# Swapping residues in a nanobody against ComFB

The target is the bacterial competence protein ComFB, and the binder is a nanobody; both are numbered sequentially along the chains shown.

Target sequence: MEIHNYMEEAVKEVLDGILSQREDVCKCDVCRSDMMAWALNRLPSKYVATQKGRVYTKLDEINIQFKTDIIKEVVRAVEYVKDKPRH

Starting nanobody: QVQLVESGGGLVQAGGSLRLSCAASGNIGDISIVGWYRQTPGSQRELVATILFERGGGAGNTNYVDSVKGRFTISGDNAKNTVYLQMSSLKPEDTAVYYCNLENIKKYDDDDDEYWGQGTQVTVSS

A model of the two together, with the target as the first chain:
């Protein structure tokens, strides 16, 4: 059994989708990491216990309202980092 | 201020199709989430589908409730500030008042502006 925070996977998937549509923001590793961290700190954790190599929770199995909440925080993170890049 | 006007509802036989429109007037801001909700008498409004609008014309990150996946498609026309819900393979259980909802997403702030339309009736007969 392993414990991991599913929210990290969810945020990464949402962020990748949003950034694929944006040409006005930096997508370097530093900026992506800052966006991830900003969003994750403002979302509840979703720790799950899984067997090694198994997926316990999928993004498409999450309640539509909860998924919408993730999208909101990721969008805010993108705008925040766009305004204050560390490079 | 934003005003939302829904249209496209009506009576249709099971298996039929309808397209709902939600036209937004006013300043919808740089980033908005638009959602279609539906409500039957005696129940709470249920979120059916969402779409993200971003500055620069992108419309993506669509989401659907499981009961409509593969049958409903949400889309947007950034030039007209309009969101559509294409409903296909309609079932009697899809009968409801459909409402459009728009939230302006603000930086750093949880107090997003939220707007609702007046609703449009969809009735699916068997």
């Amino acid at each position: 059994m392993e414990i991991h925070n599913y929210m990290e996977e969810a945020v990464k998937e949402v962020l990748d989708g949003i950034l694929s549509q944006r040409e006005d923001v930096c997508k370097c590793d530093v900026c992506r990491s800052d966006m991830m961290a900003w969003a994750l700190n403002r979302l509840p954790s979703k720790y799950v216990a899984t067997q090694k190599g198994r997926v316990y929770t999928k993004l498409d199995e999450i309640n539509i309202q909860f998924k919408t909440d993730i999208i909101k925080e990721v969008v805010r993170a993108v705008e925040y980092v766009k305004d204050k890049p560390r490079h | 201020q934003v005003q939302l006007v829904e249209s496209g509802g009506g009576l249709v036989q099971a298996g039929g199709s309808l397209r709902l429109s939600c036209a937004a007037s006013g300043n919808i801001g740089d980033i908005s989430i638009v959602g279609w909700y539906r409500q039957t008498p005696g129940s709470q409004r249920e979120l059916v589908a969402t779409i993200l609008f971003e500055r620069g014309g992108g419309a993506g990150n669509t989401n659907y409730v499981d009961s409509v996946k593969g049958r409903f498609t949400i889309s947007g026309d950034n030039a007209k500030n309009t969101v559509y819900l294409q409903m296909s393979s309609l079932k009697p259980e899809d009968t409801a008042v459909y409402y459009c909802n728009l939230e302006n997403i603000k930086k750093y702030d949880d107090d997003d502006d939220e707007y609702w339309g007046q609703g449009t009736q969809v009735t699916v007969s068997s």

Every structure and every binding outcome described here was computed, and none was measured in a laboratory.

## Glycine 57 to histidine

Position 57 sits in CDR2, the second of the nanobody's three binding loops. The original glycine, with no side chain to offer, made no steady contact with the target. Due to the swap to histidine, the interaction was predicted to be reinforced, and His57 joined the working design. The new side chain packed against the target's Arg22 and hydrogen-bonded to it. The likely reason is simple: a polar ring now met a residue that nothing at this position had reached before.

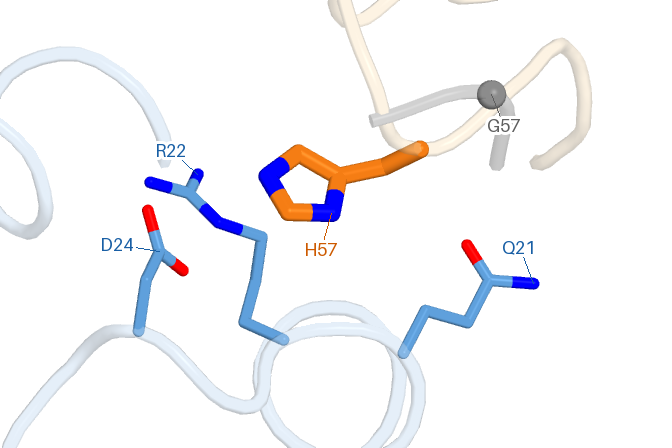
Glycine 57 to histidine near the target's Gln21, Arg22 and Asp24; in the close-ups the old side chain is gray, the new one orange and the target's residues blue. In every panel, a dashed line is a polar contact in that particular model; the text follows the consensus of the predictions, so the two can differ.

## Aspartate 110 to glycine

Aspartate 110 lies in CDR3, the long third loop, where it made only slight contact with the target's Arg76. The glycine mutant came out at predicted affinity parity, so the working design kept its aspartate. Gly110 made no steady contact at all. Presumably the aspartate's charge was too loosely engaged for its removal to matter much.

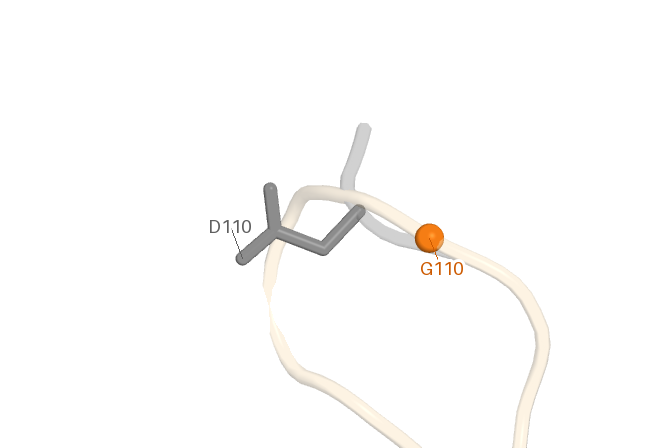
Aspartate 110 to glycine, with no target residue close enough to be drawn.

## Isoleucine 33 to threonine, with threonine 50 to tyrosine

Isoleucine 33, in CDR1, packed on the target's Thr68 and Lys72. Threonine 50, in CDR2, only grazed Ile64 and Thr68. This double mutant was predicted to compromise affinity for the target, and neither swap was kept. Tyr50 did gain packing on Ile64, Thr68 and Ile71, but Thr33 held on to Lys72 alone. One plausible reading is that the smaller, more polar threonine at 33 cost more than the tyrosine brought in, though the pair was never separated.

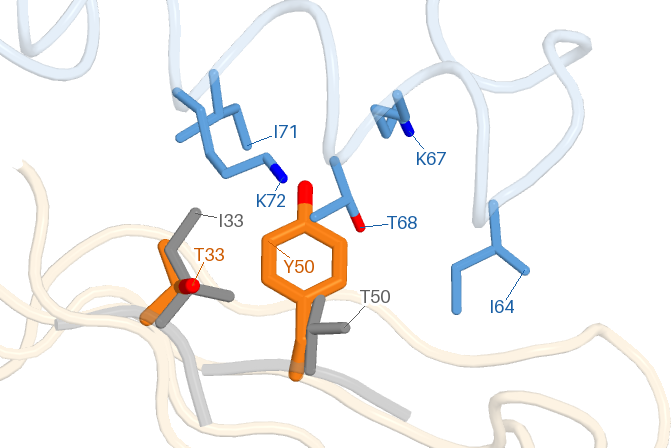
Threonine 50 to tyrosine and isoleucine 33 to threonine, near the target's Ile64, Lys67, Thr68, Ile71 and Lys72.

## Isoleucine 31 to phenylalanine, threonine 50 to serine and tyrosine 108 to phenylalanine

Isoleucine 31, in CDR1, packed on the target's Val75 and Glu79. Threonine 50 still made only light contact with Ile64 and Thr68. Tyrosine 108, in CDR3, packed on Tyr80 and Lys84 and hydrogen-bonded to Asp83. Introduced together into the working design, the three swaps produced a predicted loss in binding, and all were dropped. Phe31 kept the same two partners, and Ser50 picked up a hydrogen bond to Thr68. Phe108 lost its predecessor's contacts and was left with a faint touch on Arg76. The contacts alone don't settle which swap was responsible.

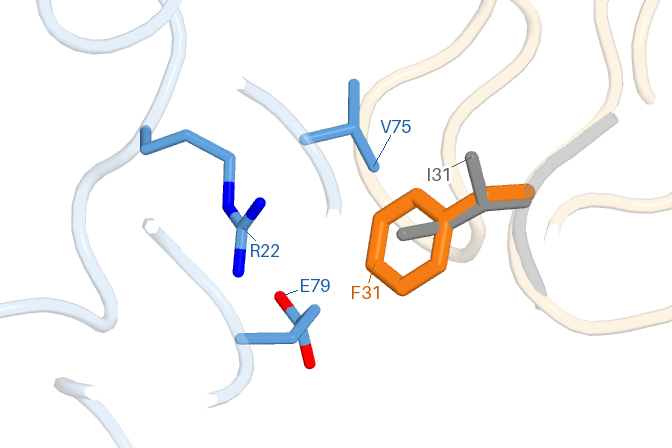
Isoleucine 31 to phenylalanine near the target's Arg22, Val75 and Glu79.

## Serine 32 to asparagine, glycine 56 to lysine and tyrosine 108 to glycine

Serine 32 in CDR1 and glycine 56 in CDR2 had no steady contact with the target. Tyrosine 108 still had its packing on Tyr80 and Lys84 and its hydrogen bond to Asp83. As a set, the three swaps were predicted to be favorable for binding, and all three were carried forward. The result is puzzling on paper. Asn32 and Lys56 touched nothing steadily, and Gly108 only brushed Trp38 and Arg76. Elsewhere, the binder's Thr50 now packed on Thr68 and hydrogen-bonded to it, while Ile33 let go of that same residue. These contacts don't explain the gain, but they do suggest that Tyr108's contacts were dispensable.

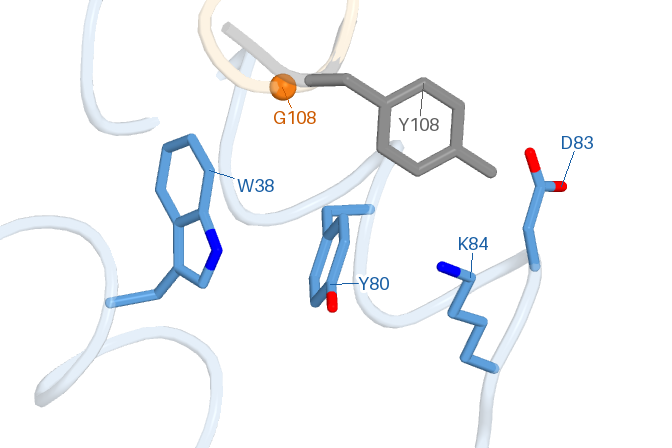
Tyrosine 108 to glycine near the target's Trp38, Tyr80, Asp83 and Lys84.

## Leucine 52 to glutamate, with histidine 57 to lysine

Leucine 52, in CDR2, packed on the target's Val75. Histidine 57 was the residue brought in earlier, packed on and hydrogen-bonded to Arg22. The two swaps were predicted to make binding far weaker, so the working design stayed as it was. The modelling gave no trustworthy placement for either new side chain, so there are no new contacts to read. The chemistry does look unfavorable on both counts: a charge replaced a greasy side chain beside Val75, and a lysine faced the like-charged Arg22. How much each contributed is unknown.

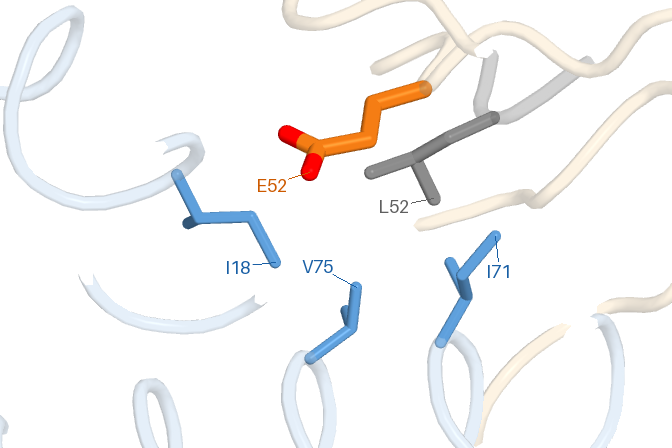
Leucine 52 to glutamate near the target's Ile18, Ile71 and Val75.

## Aspartate 109 to glutamate

Aspartate 109, in CDR3, had no steady contact with the target in the working design. Due to the swap, the interaction was predicted to be undisturbed, and the aspartate stayed. Glu109 made no steady contact either. The charge was unchanged and the side chain only slightly longer, so a neutral result is unsurprising.

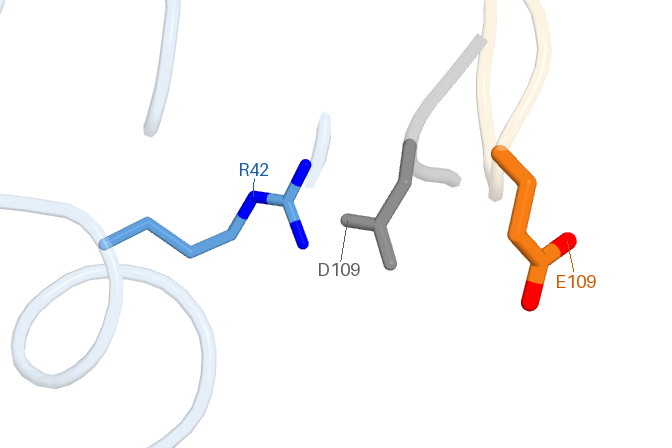
Aspartate 109 to glutamate near the target's Arg42.

## Glutamate 103 to tyrosine

Glutamate 103, in CDR3, formed a salt bridge with the target's Lys72. The tyrosine mutant landed at predicted affinity parity and was not adopted. Tyr103 packed on Lys72 instead of pairing with its charge. Around it, Ile33 gained packing on Thr68 and Ile71, while Thr50 lost its contacts with Thr68 and the backbone of Lys106 lost a hydrogen bond to Arg76. Packing by the aromatic ring may have made up for the missing salt bridge.

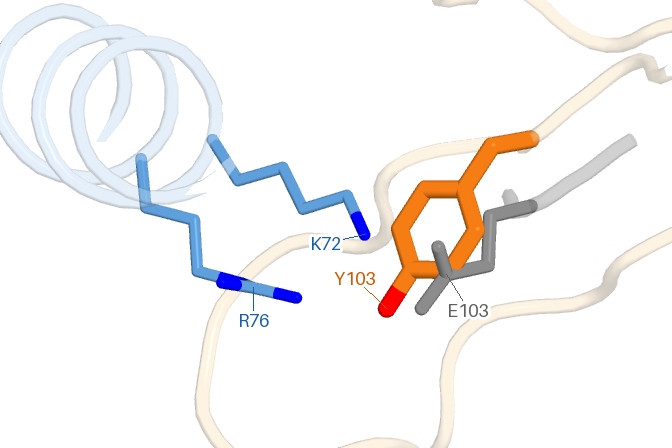
Glutamate 103 to tyrosine near the target's Lys72 and Arg76.

## Leucine 52 to phenylalanine, lysine 106 to isoleucine and aspartate 109 to glutamate

Leucine 52 packed on the target's Val75. Lysine 106, in CDR3, hydrogen-bonded to Arg76 through its backbone, and aspartate 109 touched nothing steadily. The triple mutant was predicted to compromise affinity severely, and none of it was kept. Phe52 packed more widely, on Ile71, Lys72 and Val75, and Ile106 packed on Arg76 and Glu79. But the binder's Glu54 lost its salt bridge with Arg22, and His57 lost its hydrogen bond to the same residue. Those losses may explain the drop. The glutamate at 109 had been neutral alone, which points toward the other two swaps without separating them.

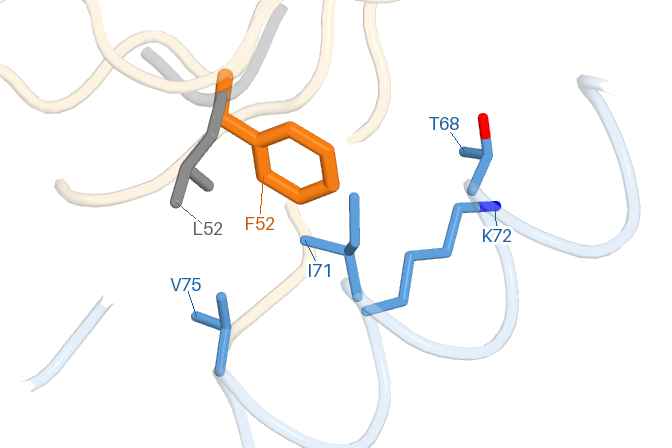
Leucine 52 to phenylalanine near the target's Thr68, Ile71, Lys72 and Val75.

## Glutamate 54 to tryptophan, with histidine 57 to tryptophan

Both positions are in CDR2, and both reached the target's Arg22: glutamate 54 through a salt bridge, histidine 57 through packing and a hydrogen bond. Glutamate 54 also sat close to the like-charged Glu79. Introduced into the working design, the two tryptophans produced a predicted loss in binding, and both were set aside. Trp54 packed on Ile18, Arg22 and Val75 and hydrogen-bonded to Gln21, while Trp57 packed on Arg22 and Asp24. So there was plenty of new packing, but both polar links to Arg22 were gone, which may be what counted.

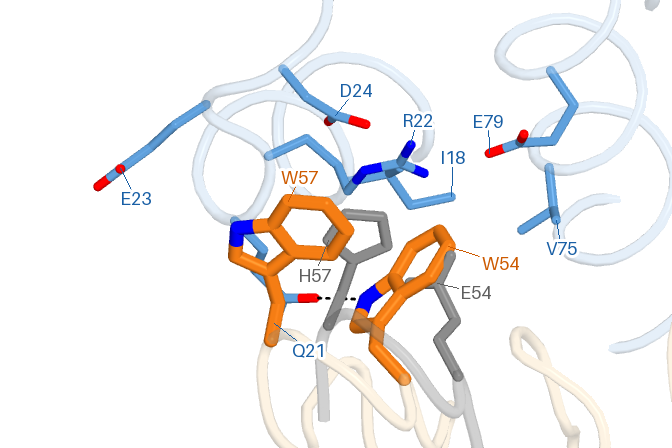
Glutamate 54 and histidine 57, each to tryptophan, near the target's Ile18, Gln21, Arg22, Glu23, Asp24, Val75 and Glu79.

## Leucine 52 to glycine, lysine 107 to arginine and aspartate 109 to tyrosine

Leucine 52 packed on Val75. Lysine 107, in CDR3, packed on the target's Glu79 and formed a salt bridge with Asp83. Aspartate 109 had no steady contact. Together the swaps were predicted to be strongly unfavorable for binding, and the working design stood. None of the three new residues could be placed reliably. Glycine has no side chain with which to cover Val75, a likely handicap, but the blame can't be divided among the three.

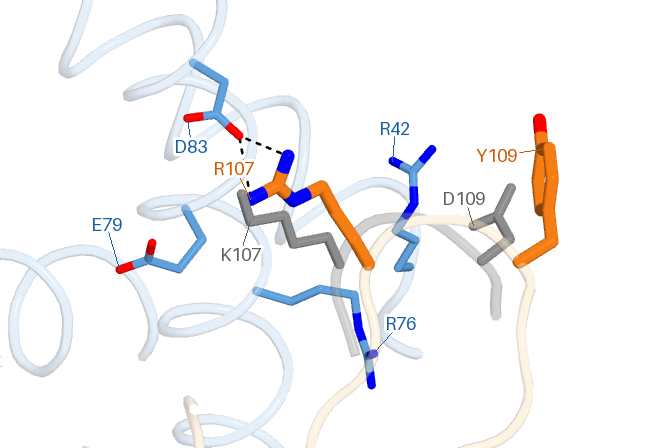
Lysine 107 to arginine and aspartate 109 to tyrosine, near the target's Arg42, Arg76, Glu79 and Asp83.

## Glycine 108 to leucine

Glycine 108, carried forward from an earlier mutant, only brushed the target's Trp38 and Arg76. Leucine was predicted to make binding no different, so the glycine remained. Leu108 did pack on Trp38 and Tyr80, yet this greasy contact apparently added little overall.

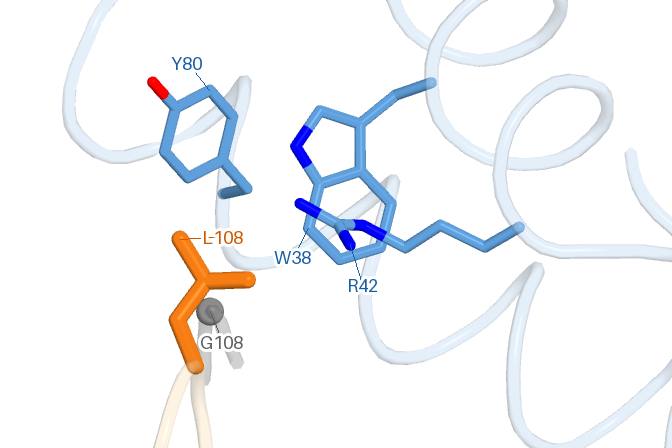
Glycine 108 to leucine near the target's Trp38, Arg42 and Tyr80.

## Leucine 52 to phenylalanine, lysine 107 to serine and aspartate 112 to tyrosine

Leucine 52 packed on Val75, and lysine 107 packed on Glu79 and paired with Asp83. Aspartate 112, also in CDR3, formed a salt bridge with the target's Arg76. Due to these swaps, the interaction was predicted to be undermined, and none was retained. Phe52 stayed on Val75, Ser107 hydrogen-bonded to Lys82, and Tyr112 packed on Lys72 and Arg76 and hydrogen-bonded to the backbone of Lys72. Two salt bridges had disappeared, a plausible cost, though the phenylalanine may have contributed too.

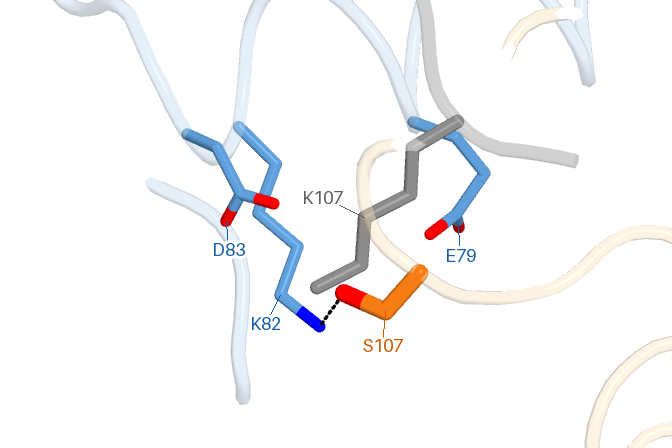
Lysine 107 to serine near the target's Glu79, Lys82 and Asp83, with the old binder laid onto the new pose.

## Glycine 108 to proline

The same glycine, with its faint touch on Trp38 and Arg76, was swapped again. The proline mutant showed predicted affinity parity, and the glycine stayed. Pro108 packed on Trp38 and Tyr80, just as leucine had, and again the extra nonpolar contact seemed to be worth little.

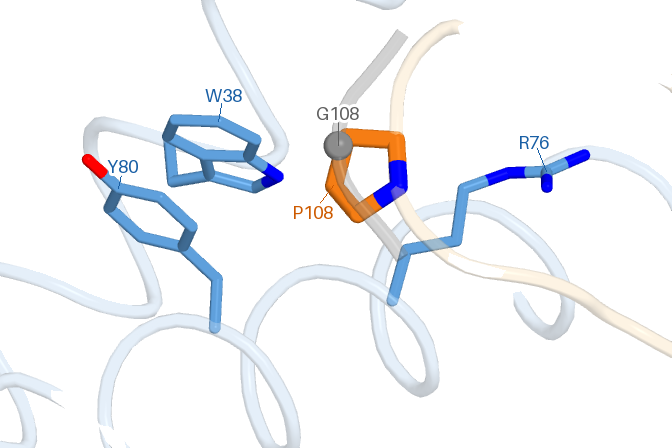
Glycine 108 to proline near the target's Trp38, Arg76 and Tyr80.

## Lysine 56 to arginine, histidine 57 to glycine and glycine 108 to aspartate

Lysine 56 had no steady contact, histidine 57 held Arg22 by packing and a hydrogen bond, and glycine 108 made its usual light touch. The trio was predicted to compromise affinity for the target, and the working design was left alone. None of the three new residues made a steady contact. Losing histidine's hold on Arg22 is the likeliest cause, since the reverse swap had helped on its own, but the aspartate's share is unknown.

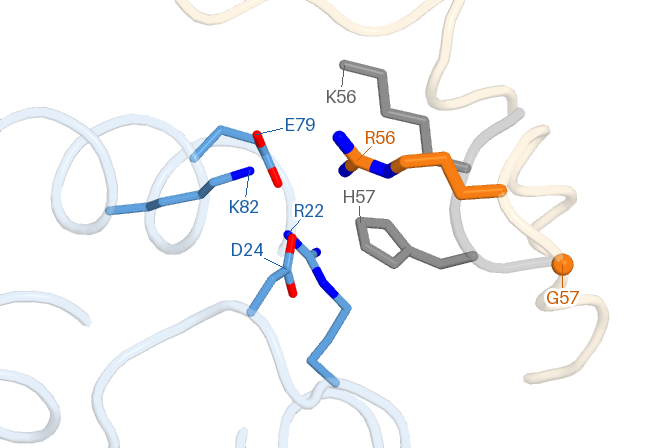
Histidine 57 to glycine and lysine 56 to arginine, near the target's Arg22, Asp24, Glu79 and Lys82.

## Threonine 50 to phenylalanine, with glutamate 54 to glutamine

Threonine 50 packed on and hydrogen-bonded to the target's Thr68. Glutamate 54 paired with Arg22 while lying near the like-charged Glu79. Introduced into the working design, the two swaps produced a predicted gain in binding, and both were adopted. Phe50 packed on Ile64, Lys67, Thr68 and Ile71, and Gln54 hydrogen-bonded to Gln21 and Arg22. Ile33 also gained packing on Thr68 and Ile71. A large nonpolar ring suits that patch, and the neutral glutamine kept a polar link to Arg22 without a charge near Glu79. Which swap mattered more is unresolved.

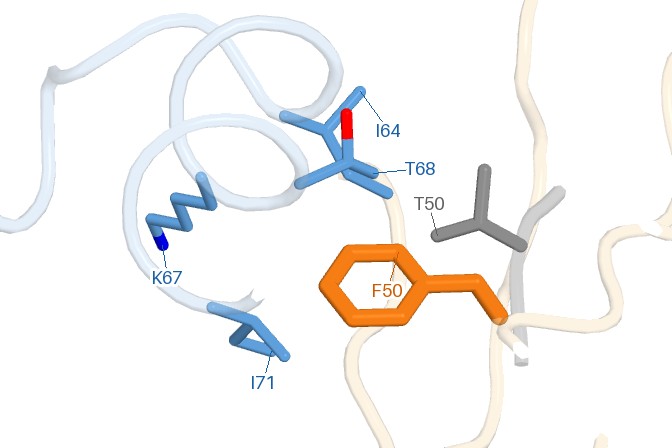
Threonine 50 to phenylalanine near the target's Ile64, Lys67, Thr68 and Ile71.

## The overall best design

That last mutant was the overall best, and it was predicted to bind far better than the starting nanobody. It carries Asn32, Phe50, Gln54, Lys56, His57 and Gly108. The model of its interface is only moderately confident.

Final nanobody: QVQLVESGGGLVQAGGSLRLSCAASGNIGDINIVGWYRQTPGSQRELVAFILFQRKHGAGNTNYVDSVKGRFTISGDNAKNTVYLQMSSLKPEDTAVYYCNLENIKKGDDDDDEYWGQGTQVTVSS

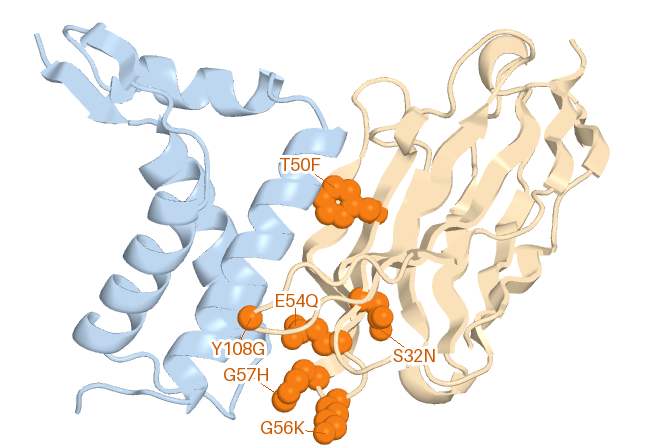
The whole final complex, with the target in pale blue, the binder in pale orange and the side chains that differ from the start as orange spheres.

## What ComFB wants from a binder

The predictions favor a greasy center with polar contacts around it. At the center, the binder's positions 33, 50 and 52 face the target's Ile64, Thr68, Ile71 and Val75. Isoleucine suits 33, and a large aromatic looks promising at 50, although phenylalanine was tested only alongside another swap and tyrosine appeared in a losing pair. Leucine is the safe choice at 52: glutamate, glycine and phenylalanine all featured in weaker mutants, though never alone.

Positions 54 and 57 should keep polar side chains that can hydrogen-bond to the target's Arg22. Histidine at 57 has the clearest support, having helped by itself. Glutamine at 54 looks good but came with Phe50. Tryptophan at both, or lysine at 57, is best avoided.

In CDR3, lysine 107 is worth keeping for its salt bridge with Asp83, as is aspartate 112 for Arg76, though both were changed only in combinations. Position 103 accepted either glutamate or tyrosine opposite Lys72. Positions 108, 109 and 110 tolerated several single swaps, so they are poor places to look for large gains. The broader lesson is that more contact did not reliably mean stronger predicted binding: added bulk appeared to pay only where it left the polar hold on Arg22 intact.